User: The target is a MADS-box domain-containing protein from Pleosporales, possibly a single domain of it.

Target sequence: MTPTSRQALPHTRSRRAANNNFQKLTKTLHQKLTKLCLEYDTQVYFLAYRNGRFSGFVSANEAGQPWLPPGQETLVGLTHY

Starting antibody Fv, numbered sequentially along each chain: VH: QVQLVQSGAEVKKPGSSVKVSCKASGGTYFNYAYSWVRQAPGQGLEWMGWIVLSDGDTNYAQKFQGRVIITADESSNTAYMELNSLKSEDTAVYYCAKRVLLLLIDDGKPPAKGRPIWGQGTMVTVSS VL: DIVLTQTPLSLPVSLGDQASISCRSSQSLLHSNGNNQLHWYLQKPGQSPKLLIYKASNRFSGVPDRFSGSGSGTDFTLKISRVEAEDLGVYFCSQSRPGTPPTFGAGTKLELK

Modelled complex:
């Protein structure tokens, strides 16, 4: 695509477009994870680190409490038995 | 605290339709699935259907298939249930109920609270 | 559809009695992940239903420990160790097995003798 529409404030437009695309993708991911939780009774933890900030989703039980996944050390121990 | 507020009581004639609204106070990240459940006077609970707010997927109980339409408006955080071709046996209190399936993790914001909640109920009376 | 059969439909008690309510499912509610997809609600007169027990045995926040749920597969029980006046009302079991519509038992009315 030729970038003639990018001559004015291309840095600001590019950053806004990337943030909008990120939000659209995370909304789609949210929809897919919701279906896993609902249709398959699945516990999900999704964590992203971007631009110095954490964001993500965690499944809730019927009482609305977050599922707390095991810590990384515990998960490594599980792979050894 | 999040609450579900339903539209007011309605009196309807047989053969007409009713549309009940259910608005969540408190924000969009608490509203990922709505169920509609009804209770005839002195009777038990009957699930009518549900909608997944984020993509609009619906699922209807077979008894109501073809008569019920469940919709949602994510921008106003409101779900709707329309029941067509009303009969006297449709006289009931209609509840919306919400379950949050995914909680948001957002750096710098308070932890999300996803308590299951029910609306106050909407009495629909169908009189001949 | 999964049928939930509650017994008894009416349970007269005196305050301080133990109460026991049964819910039987026409199909197993035990999911391959080990969870039983069976829940208990209480509906007090003029109120909407409120969650008491989720996934057979877990008390919802704020529910007193005199309430306990047990059972697996097709047979489930809700027990109240000492009935208090605030416990009176109609108890419903419900199921949330994935891939089928949710359903409710007919209810058990807990009432004073």
């Amino acid at each position: 695509m030729t970038p003639t529409s990018r001559q004015a404030l291309p840095h600001t437009r590019s950053r806004r477009a990337a943030n909008n695309n990120f939000q659209k993708l995370t909304k789609t991911l949210h929809q897919k994870l919701t279906k896993l939780c609902l249709e398959y009774d699945t516990q999900v933890y999704f964590l992203a680190y971007r631009n110095g900030r954490f964001s993500g989703f965690v499944s809730a039980n019927e009482a609305g409490q977050p599922w707390l996944p095991p810590g990384q050390e515990t998960l490594v121990g599980l792979t050894h038995y | 605290q999040v609450q579900l507020v339903q539209s007011g009581a309605e009196v309807k004639k047989p053969g007409s339709s009713v549309k009940v609204s259910c608005k969540a106070s408190g924000g969009t990240y608490f509203n990922y699935a709505y169920s509609w459940v009804r209770q005839a006077p002195g009777q038990g609970l009957e699930w009518m259907g549900w909608i997944v707010l984020s993509d609009g997927d619906t699922n209807y109980a077979q008894k109501f298939q073809g008569r019920v339409i469940i919709t949602a408006d994510e921008s106003s955080n409101t779900a709707y249930m329309e029941l067509n071709s009303l009969k006297s046996e449709d006289t009931a209190v209609y509840y919306c109920a919400k379950r949050v399936l995914l909680l948001l993790i957002d750096d710098g914001k308070p932890p999300a609270k996803g308590r299951p909640i029910w609306g106050q109920g909407t009495m629909v009376t169908v009189s001949s | 559809d999964i049928v939930l059969t509650q017994t008894p439909l009416s349970l007269p008690v005196s305050l301080g009695d133990q109460a026991s309510i049964s819910c039987r499912s026409s199909q197993s509610l035990l999911h391959s992940n080990g969870n039983n997809q069976l829940h208990w609600y209480l509906q007090k007169p003029g109120q909407s239903p409120k969650l008491l027990i989720y996934k057979a045995s877990n008390r919802f926040s704020g529910v007193p420990d005199r309430f306990s749920g047990s059972g697996s597969g097709t047979d489930f029980t809700l027990k109240i160790s000492r009935v208090e006046a605030e416990d009176l009302g109609v108890y419903f079991c419900s199921q949330s097995r994935p891939g089928t519509p949710p359903t409710f038992g007919a209810g058990t009315k807990l009432e004073l003798k």

Advisor: All structures and binding changes here are computational predictions, not measurements.

User: Can VH Tyr32 to Ile, Ser54 to Pro and Leu101 to Ala together be regarded as beneficial for engaging the target?

Advisor: No, they are predicted to be detrimental. In CDR-H1, Ile32 loses the tyrosine's contact with target His30. VH Pro54 rests against target Lys27 and Gln31 but gives up a backbone hydrogen bond to Gln31. In CDR-H3, Ala101 keeps its backbone bond to target Ala60 but no longer reaches Thr34. Any of these losses could matter.

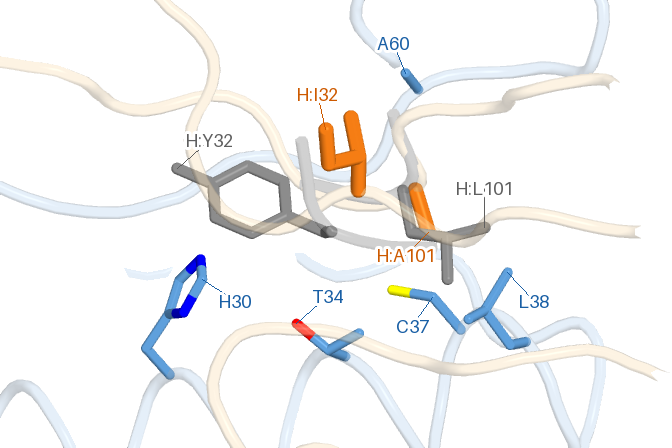
VH Leu101 to Ala and Tyr32 to Ile, with old side chains gray, new ones orange, and target residues including His30, Thr34 and Leu38 blue. Only one of the repeated predictions is pictured each time, with dashes for its possible hydrogen bonds; the description keeps to bonds found in a majority of the models.

User: What affinity change is expected for VH Leu102 to Thr and Asp107 to Phe, with VL Asn35 to Ser?

Advisor: A predicted decrease. VH Thr102 hydrogen-bonds to target His30 but sheds the leucine's packing against Leu33, Cys37, Phe57 and Ser59. VH Phe107 loses the aspartate's hydrogen bonds to target Arg53 and Phe54. VL position 35 stays peripheral, so the CDR-H3 mutations are the likelier causes.

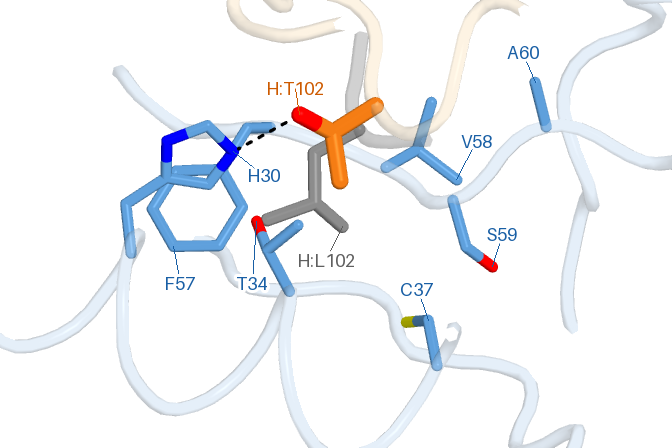
VH Leu102 to Thr near target His30, Thr34 and Phe57.

User: Choose one label for VH Asp107 to Asn: beneficial, detrimental, or neutral.

Advisor: Neutral, as modelled, so the parent sequence stays. The similarly shaped asparagine drops some hydrogen bonds, yet still lies against target Arg53 and Phe54 and pairs with the Phe54 backbone. The negative charge appears dispensable.

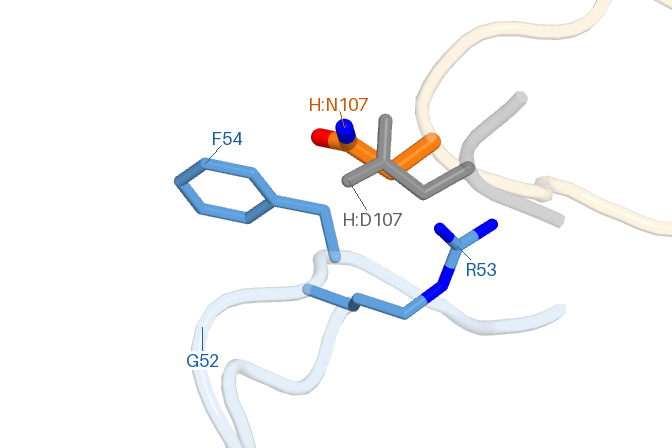
VH Asp107 to Asn beside target Arg53 and Phe54.

User: Is VH Asp107 to Thr expected to keep, gain or lose binding?

Advisor: It is expected to lose binding. Threonine preserves the hydrogen bonds to target Phe54 but loses contact with Arg53. Since asparagine retains that contact, a side chain branching close to the backbone may fit less well.

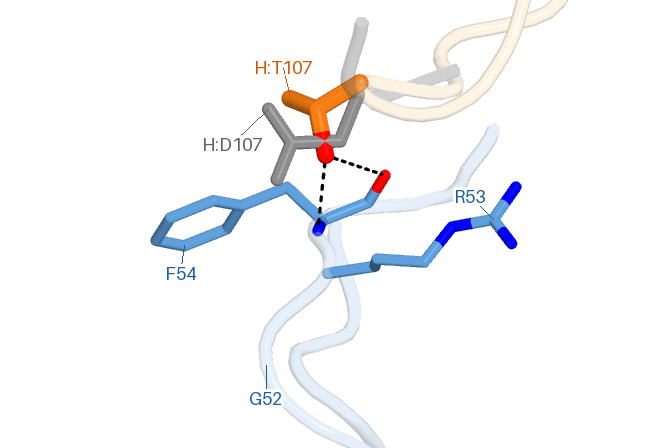
VH Asp107 to Thr beside target Arg53 and Phe54.

User: Can VH Asp107 to Phe alone be regarded as beneficial?

Advisor: No, it is predicted to be detrimental. The ring meets target Leu47 and Phe54, but the Arg53 contact and the hydrogen bonds to Phe54 disappear. Hydrophobic packing apparently cannot replace the polar pairing along this target strand.

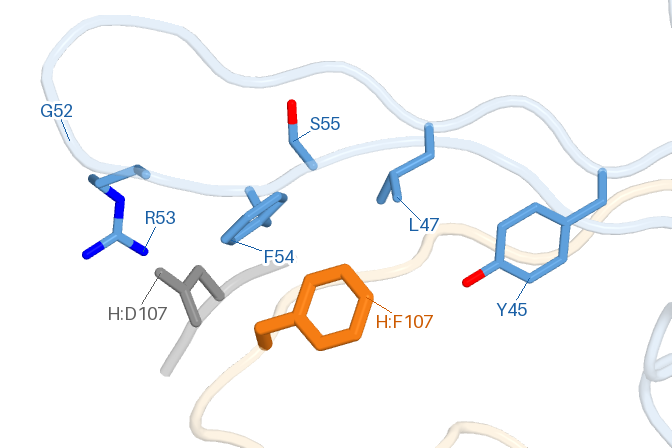
VH Asp107 to Phe near target Leu47, Arg53 and Phe54.

User: What is the expected affinity change for VH Arg115 to Tyr?

Advisor: A computed decrease. Either side chain at this CDR-H3 position only grazes target Ala63 and Gly64, while VH Asn31 gains contact with target His30. The contacts do not explain the loss.

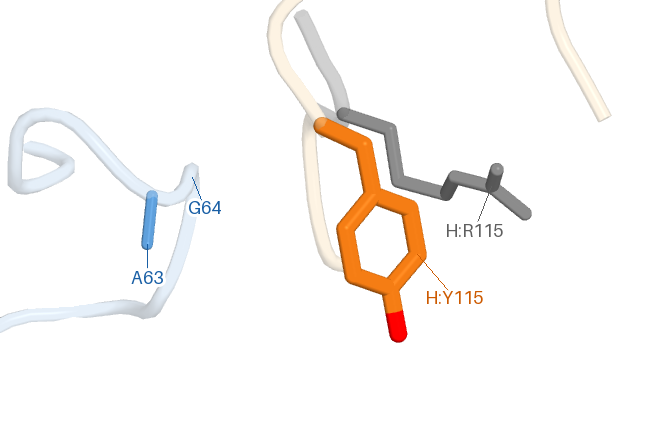
VH Arg115 to Tyr near target Ala63 and Gly64.

User: Which label fits VH Asp107 to Ile with VL Gln37 to Asn and Phe60 to Val: beneficial, detrimental, or neutral?

Advisor: Detrimental, by prediction. VH Ile107 touches target Phe54 but lacks the hydrogen bonds and the Arg53 contact. In CDR-L1, Asn37 loses glutamine's hydrogen bond to target Asp41, probably because it is shorter. VL Val60 still meets target Ala63. The lost polar contacts offer a plausible explanation.

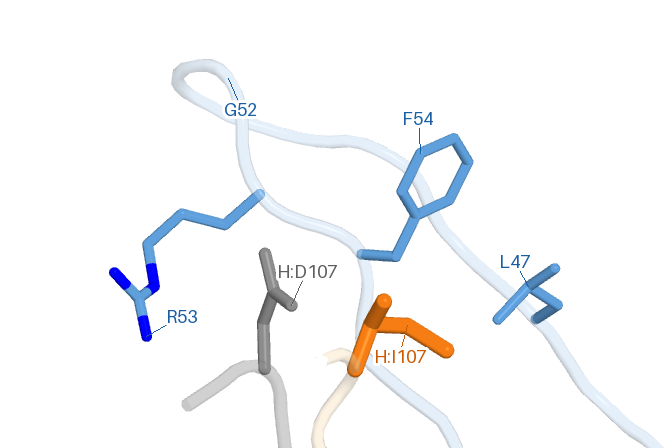
VH Asp107 to Ile near target Leu47, Arg53 and Phe54.

User: Should VH Leu104 to His and Asp107 to Phe, with VL Pro98 to Asp, keep, gain or lose binding?

Advisor: A large loss is predicted, and the modelled complex is too uncertain to describe new contacts. In the parent sequence, VH Leu104 leans on target Phe57, and VL Pro98 sits near target Glu39 and Asp41, which might repel an aspartate. VH Phe107 is already unfavorable alone.

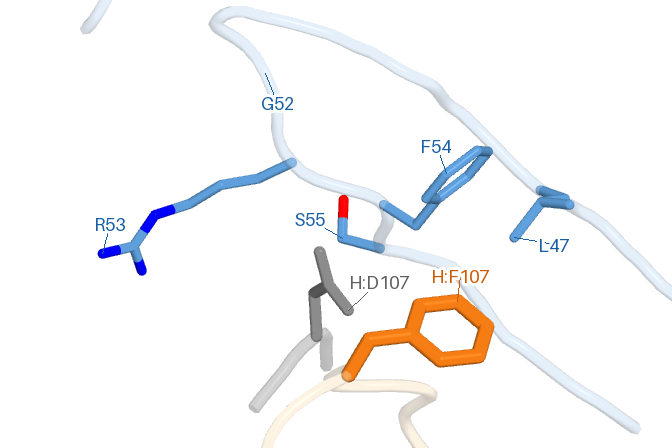
VH Asp107 to Phe with target Leu47, Arg53, Phe54 and Ser55.

User: Can VL Gln37 to Lys be regarded as beneficial?

Advisor: Yes, it is predicted to be beneficial, and this variant becomes the parent sequence. Glutamine hydrogen-bonds to target Asp41, whereas lysine forms salt bridges with both Asp41 and Glu62. A long, positive side chain seems to suit these acidic loop residues, even though salt bridges from VH Asp55 to target Lys35 and VH Arg99 to target Glu62 are lost.

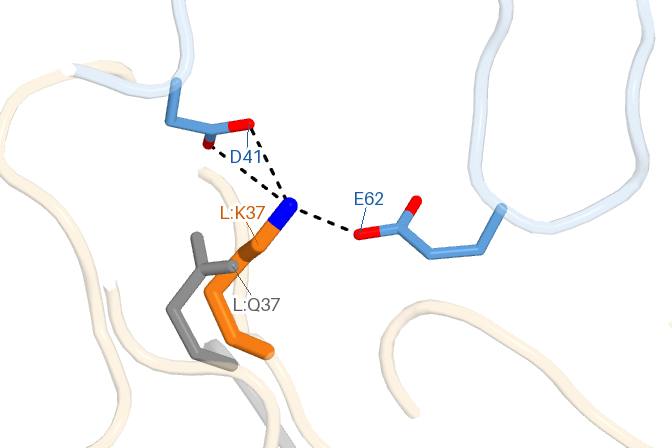
VL Gln37 to Lys with target Asp41 and Glu62.

User: What affinity change is expected for VH Asn31 to Ile, Leu102 to Ala and Leu103 to Tyr?

Advisor: A predicted increase, and all three are carried forward. VH Tyr103 keeps the backbone pairing with target Val58 and adds packing and a hydrogen bond at Gly64. VH Ala102 retains only target Phe57 from the leucine's broad contacts, while VH Ile31 trades target His30 and Thr34 for Phe57. Tyrosine's reach and repacking around that ring may both help, but no mutation is tested alone.

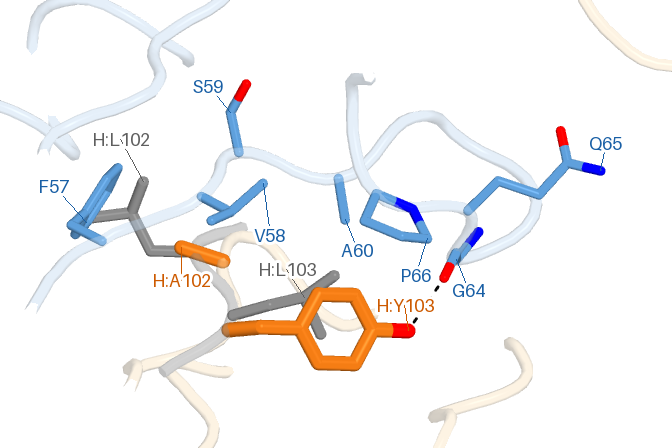
VH Leu103 to Tyr and Leu102 to Ala near target Phe57, Val58, Gly64 and Pro66.

User: Choose a label for VH Tyr103 to Leu with VL Tyr54 to Arg and Ser96 to Leu: beneficial, detrimental, or neutral.

Advisor: Strongly detrimental, as computed. Restoring VH Leu103 removes that position's contacts with target Gly64. In the VL framework, Arg54 keeps a hydrogen bond to target Gln65 but shifts from Ala63 to Asn61. VL position 96 hardly meets target Glu62 either way. This fits a useful role for VH Tyr103, though the VL mutations may share the blame.

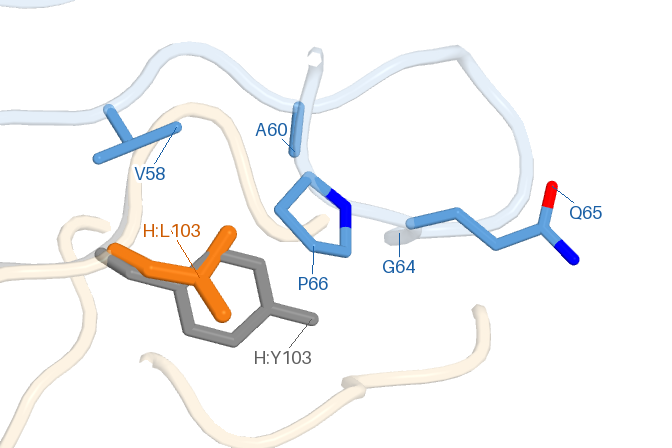
VH Tyr103 to Leu near target Ala60, Gly64 and Pro66.

User: Is VH Lys113 to Pro expected to keep, gain or lose binding?

Advisor: It is expected to keep it. Neither residue makes a lasting target contact from this part of CDR-H3, which may explain the tolerance. The parent sequence retains lysine.

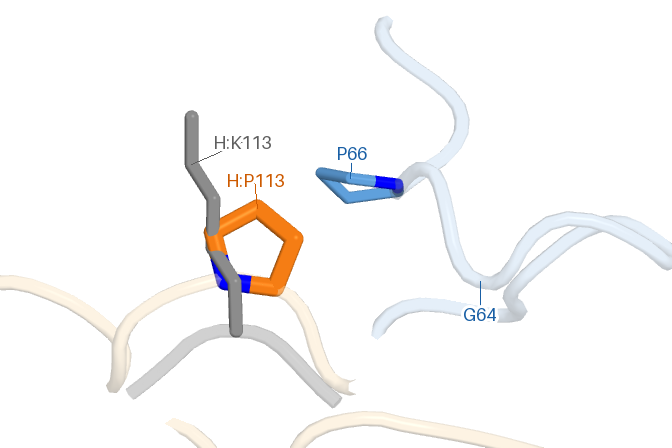
VH Lys113 to Pro with target Gly64 and Pro66.

User: Can VH Ser54 to Met and Asp55 to Glu, with VL Tyr54 to Trp, be regarded as beneficial?

Advisor: No, they are predicted to be inconsequential and are not kept. In CDR-H2, position 54 remains at the fringe, and Glu55 touches target Gln31 as aspartate does. VL Trp54 exchanges the hydrogen bond to target Gln65 for packing against Asn61 and Glu62, perhaps an even trade.

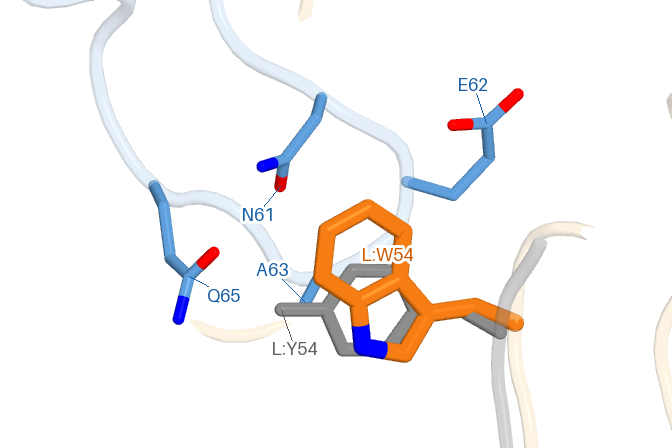
VL Tyr54 to Trp near target Asn61, Glu62, Ala63 and Gln65.

User: What affinity change is expected for VH Asp107 to Asn in the current parent sequence?

Advisor: None to speak of is predicted, so aspartate stays. Asparagine reproduces its packing against target Arg53 and Phe54 and its hydrogen bonds to the Phe54 backbone. Again, shape and polarity seem to matter more than charge.

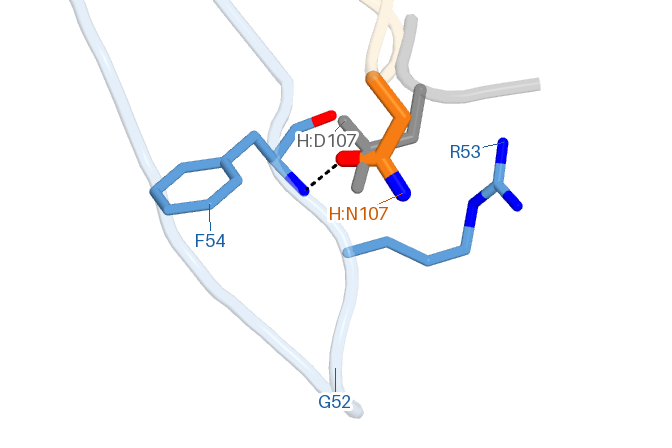
VH Asp107 to Asn with target Gly52, Arg53 and Phe54.

User: Is VH Gly114 to Gln, with VL His31 to Thr and Gly99 to Arg, beneficial, detrimental, or neutral?

Advisor: Beneficial, as modelled, and all three join the parent sequence. VL Thr31 adds a hydrogen bond to target Asp41, although VL Asn33 loses one to that side chain. In CDR-L3, where glycine has no lasting contact, Arg99 lies against target Glu39 and Tyr40 and bonds to the Glu39 backbone. VH Gln114 remains peripheral. Fuller engagement of the acidic patch plausibly explains the gain, though the individual contributions are unresolved.

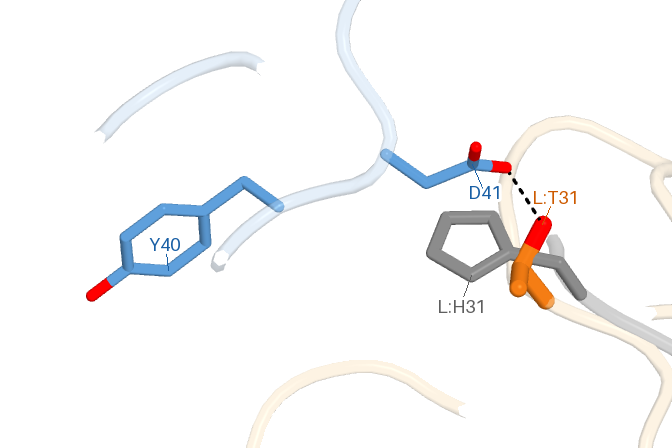
VL His31 to Thr beside target Tyr40 and Asp41.

User: Should VH Val52 to Ile, with VL Phe60 to Leu and Ser96 to Asp, keep, gain or lose binding?

Advisor: Binding is predicted to hold, and the parent sequence is unchanged. VH position 52 only skims target Thr34 and Leu38, and VL Leu60 preserves contact with target Ala63. VL Asp96 replaces a hydrogen bond to target Glu62 with a nearby like charge. That looks unfavorable, and the contacts do not clearly show why it is tolerated.

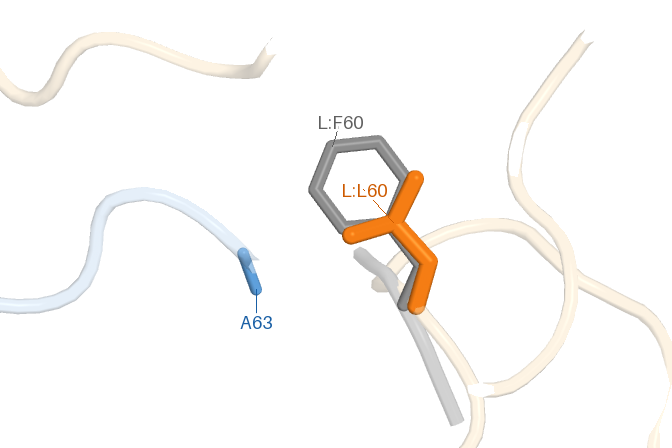
VL Phe60 to Leu beside target Ala63.

User: Can VH Ile105 to Ala, with VL Asn35 to Lys and Lys37 to Tyr, be regarded as beneficial?

Advisor: No, this trial is predicted to be detrimental. VH Ala105 keeps the backbone bond to target Gly56 but loses isoleucine's hydrophobic contacts with Leu47 and Val58. VL Tyr37 hydrogen-bonds to target Asp41 but cannot form lysine's salt bridges. New bridges from VL Lys35 to target Asp41, and from VL Lys55 to target Asp41 and Glu62, apparently do not make up for these losses.

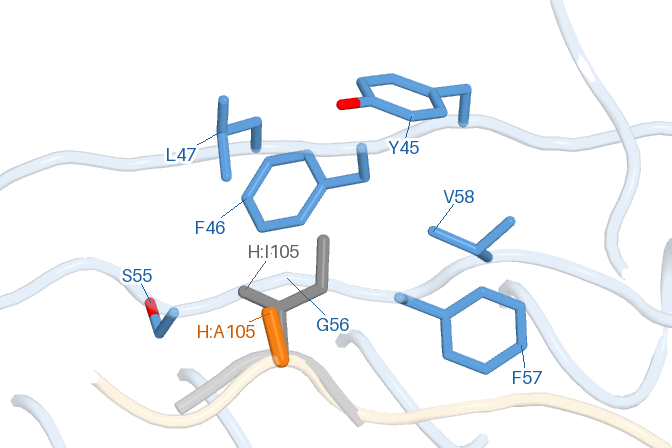
VH Ile105 to Ala near target Leu47, Gly56 and Val58.

User: Which design is best overall?

Advisor: It carries VH Ile31, Ala102, Tyr103 and Gln114 with VL Thr31, Lys37 and Arg99. It is predicted to bind far better than the starting design, with a confidently modelled interface.

Final design: VH: QVQLVQSGAEVKKPGSSVKVSCKASGGTYFIYAYSWVRQAPGQGLEWMGWIVLSDGDTNYAQKFQGRVIITADESSNTAYMELNSLKSEDTAVYYCAKRVLAYLIDDGKPPAKQRPIWGQGTMVTVSS VL: DIVLTQTPLSLPVSLGDQASISCRSSQSLLTSNGNNKLHWYLQKPGQSPKLLIYKASNRFSGVPDRFSGSGSGTDFTLKISRVEAEDLGVYFCSQSRPRTPPTFGAGTKLELK

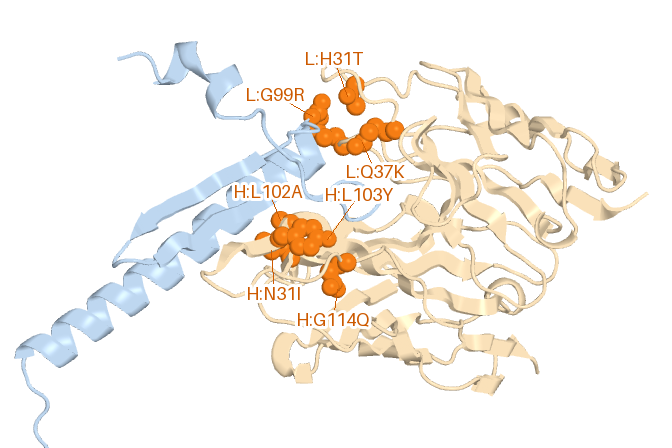
The whole final complex, with the target pale blue, the binder pale orange, and side chains that differ from the start as orange spheres.

User: What does this target want from a binder?

Advisor: The predictions favor a CDR-H3 that runs along the target's strand, with VH positions 101, 103, 105 and 107 pairing backbone to backbone with target Ala60, Val58, Gly56 and Phe54. VH 107 does best with aspartate or asparagine. Combined mutations suggest keeping hydrophobic bulk at VH 101 and 105 and a tyrosine at VH 103 to reach target Gly64. VH 102 can be small, at least alongside VH Ile31 and Tyr103.

Around target Glu39, Asp41 and Glu62, the predictions favor positive charges and hydrogen-bond donors. VL Lys37 has the clearest support, while VL Thr31 and Arg99 belong to a favorable combination.

They disfavor threonine or large hydrophobic residues at VH 107, tyrosine at VH 115, and combinations that trim VH Leu101 or Ile105 to alanine or weaken the link from VL 37 to the target's acidic loops.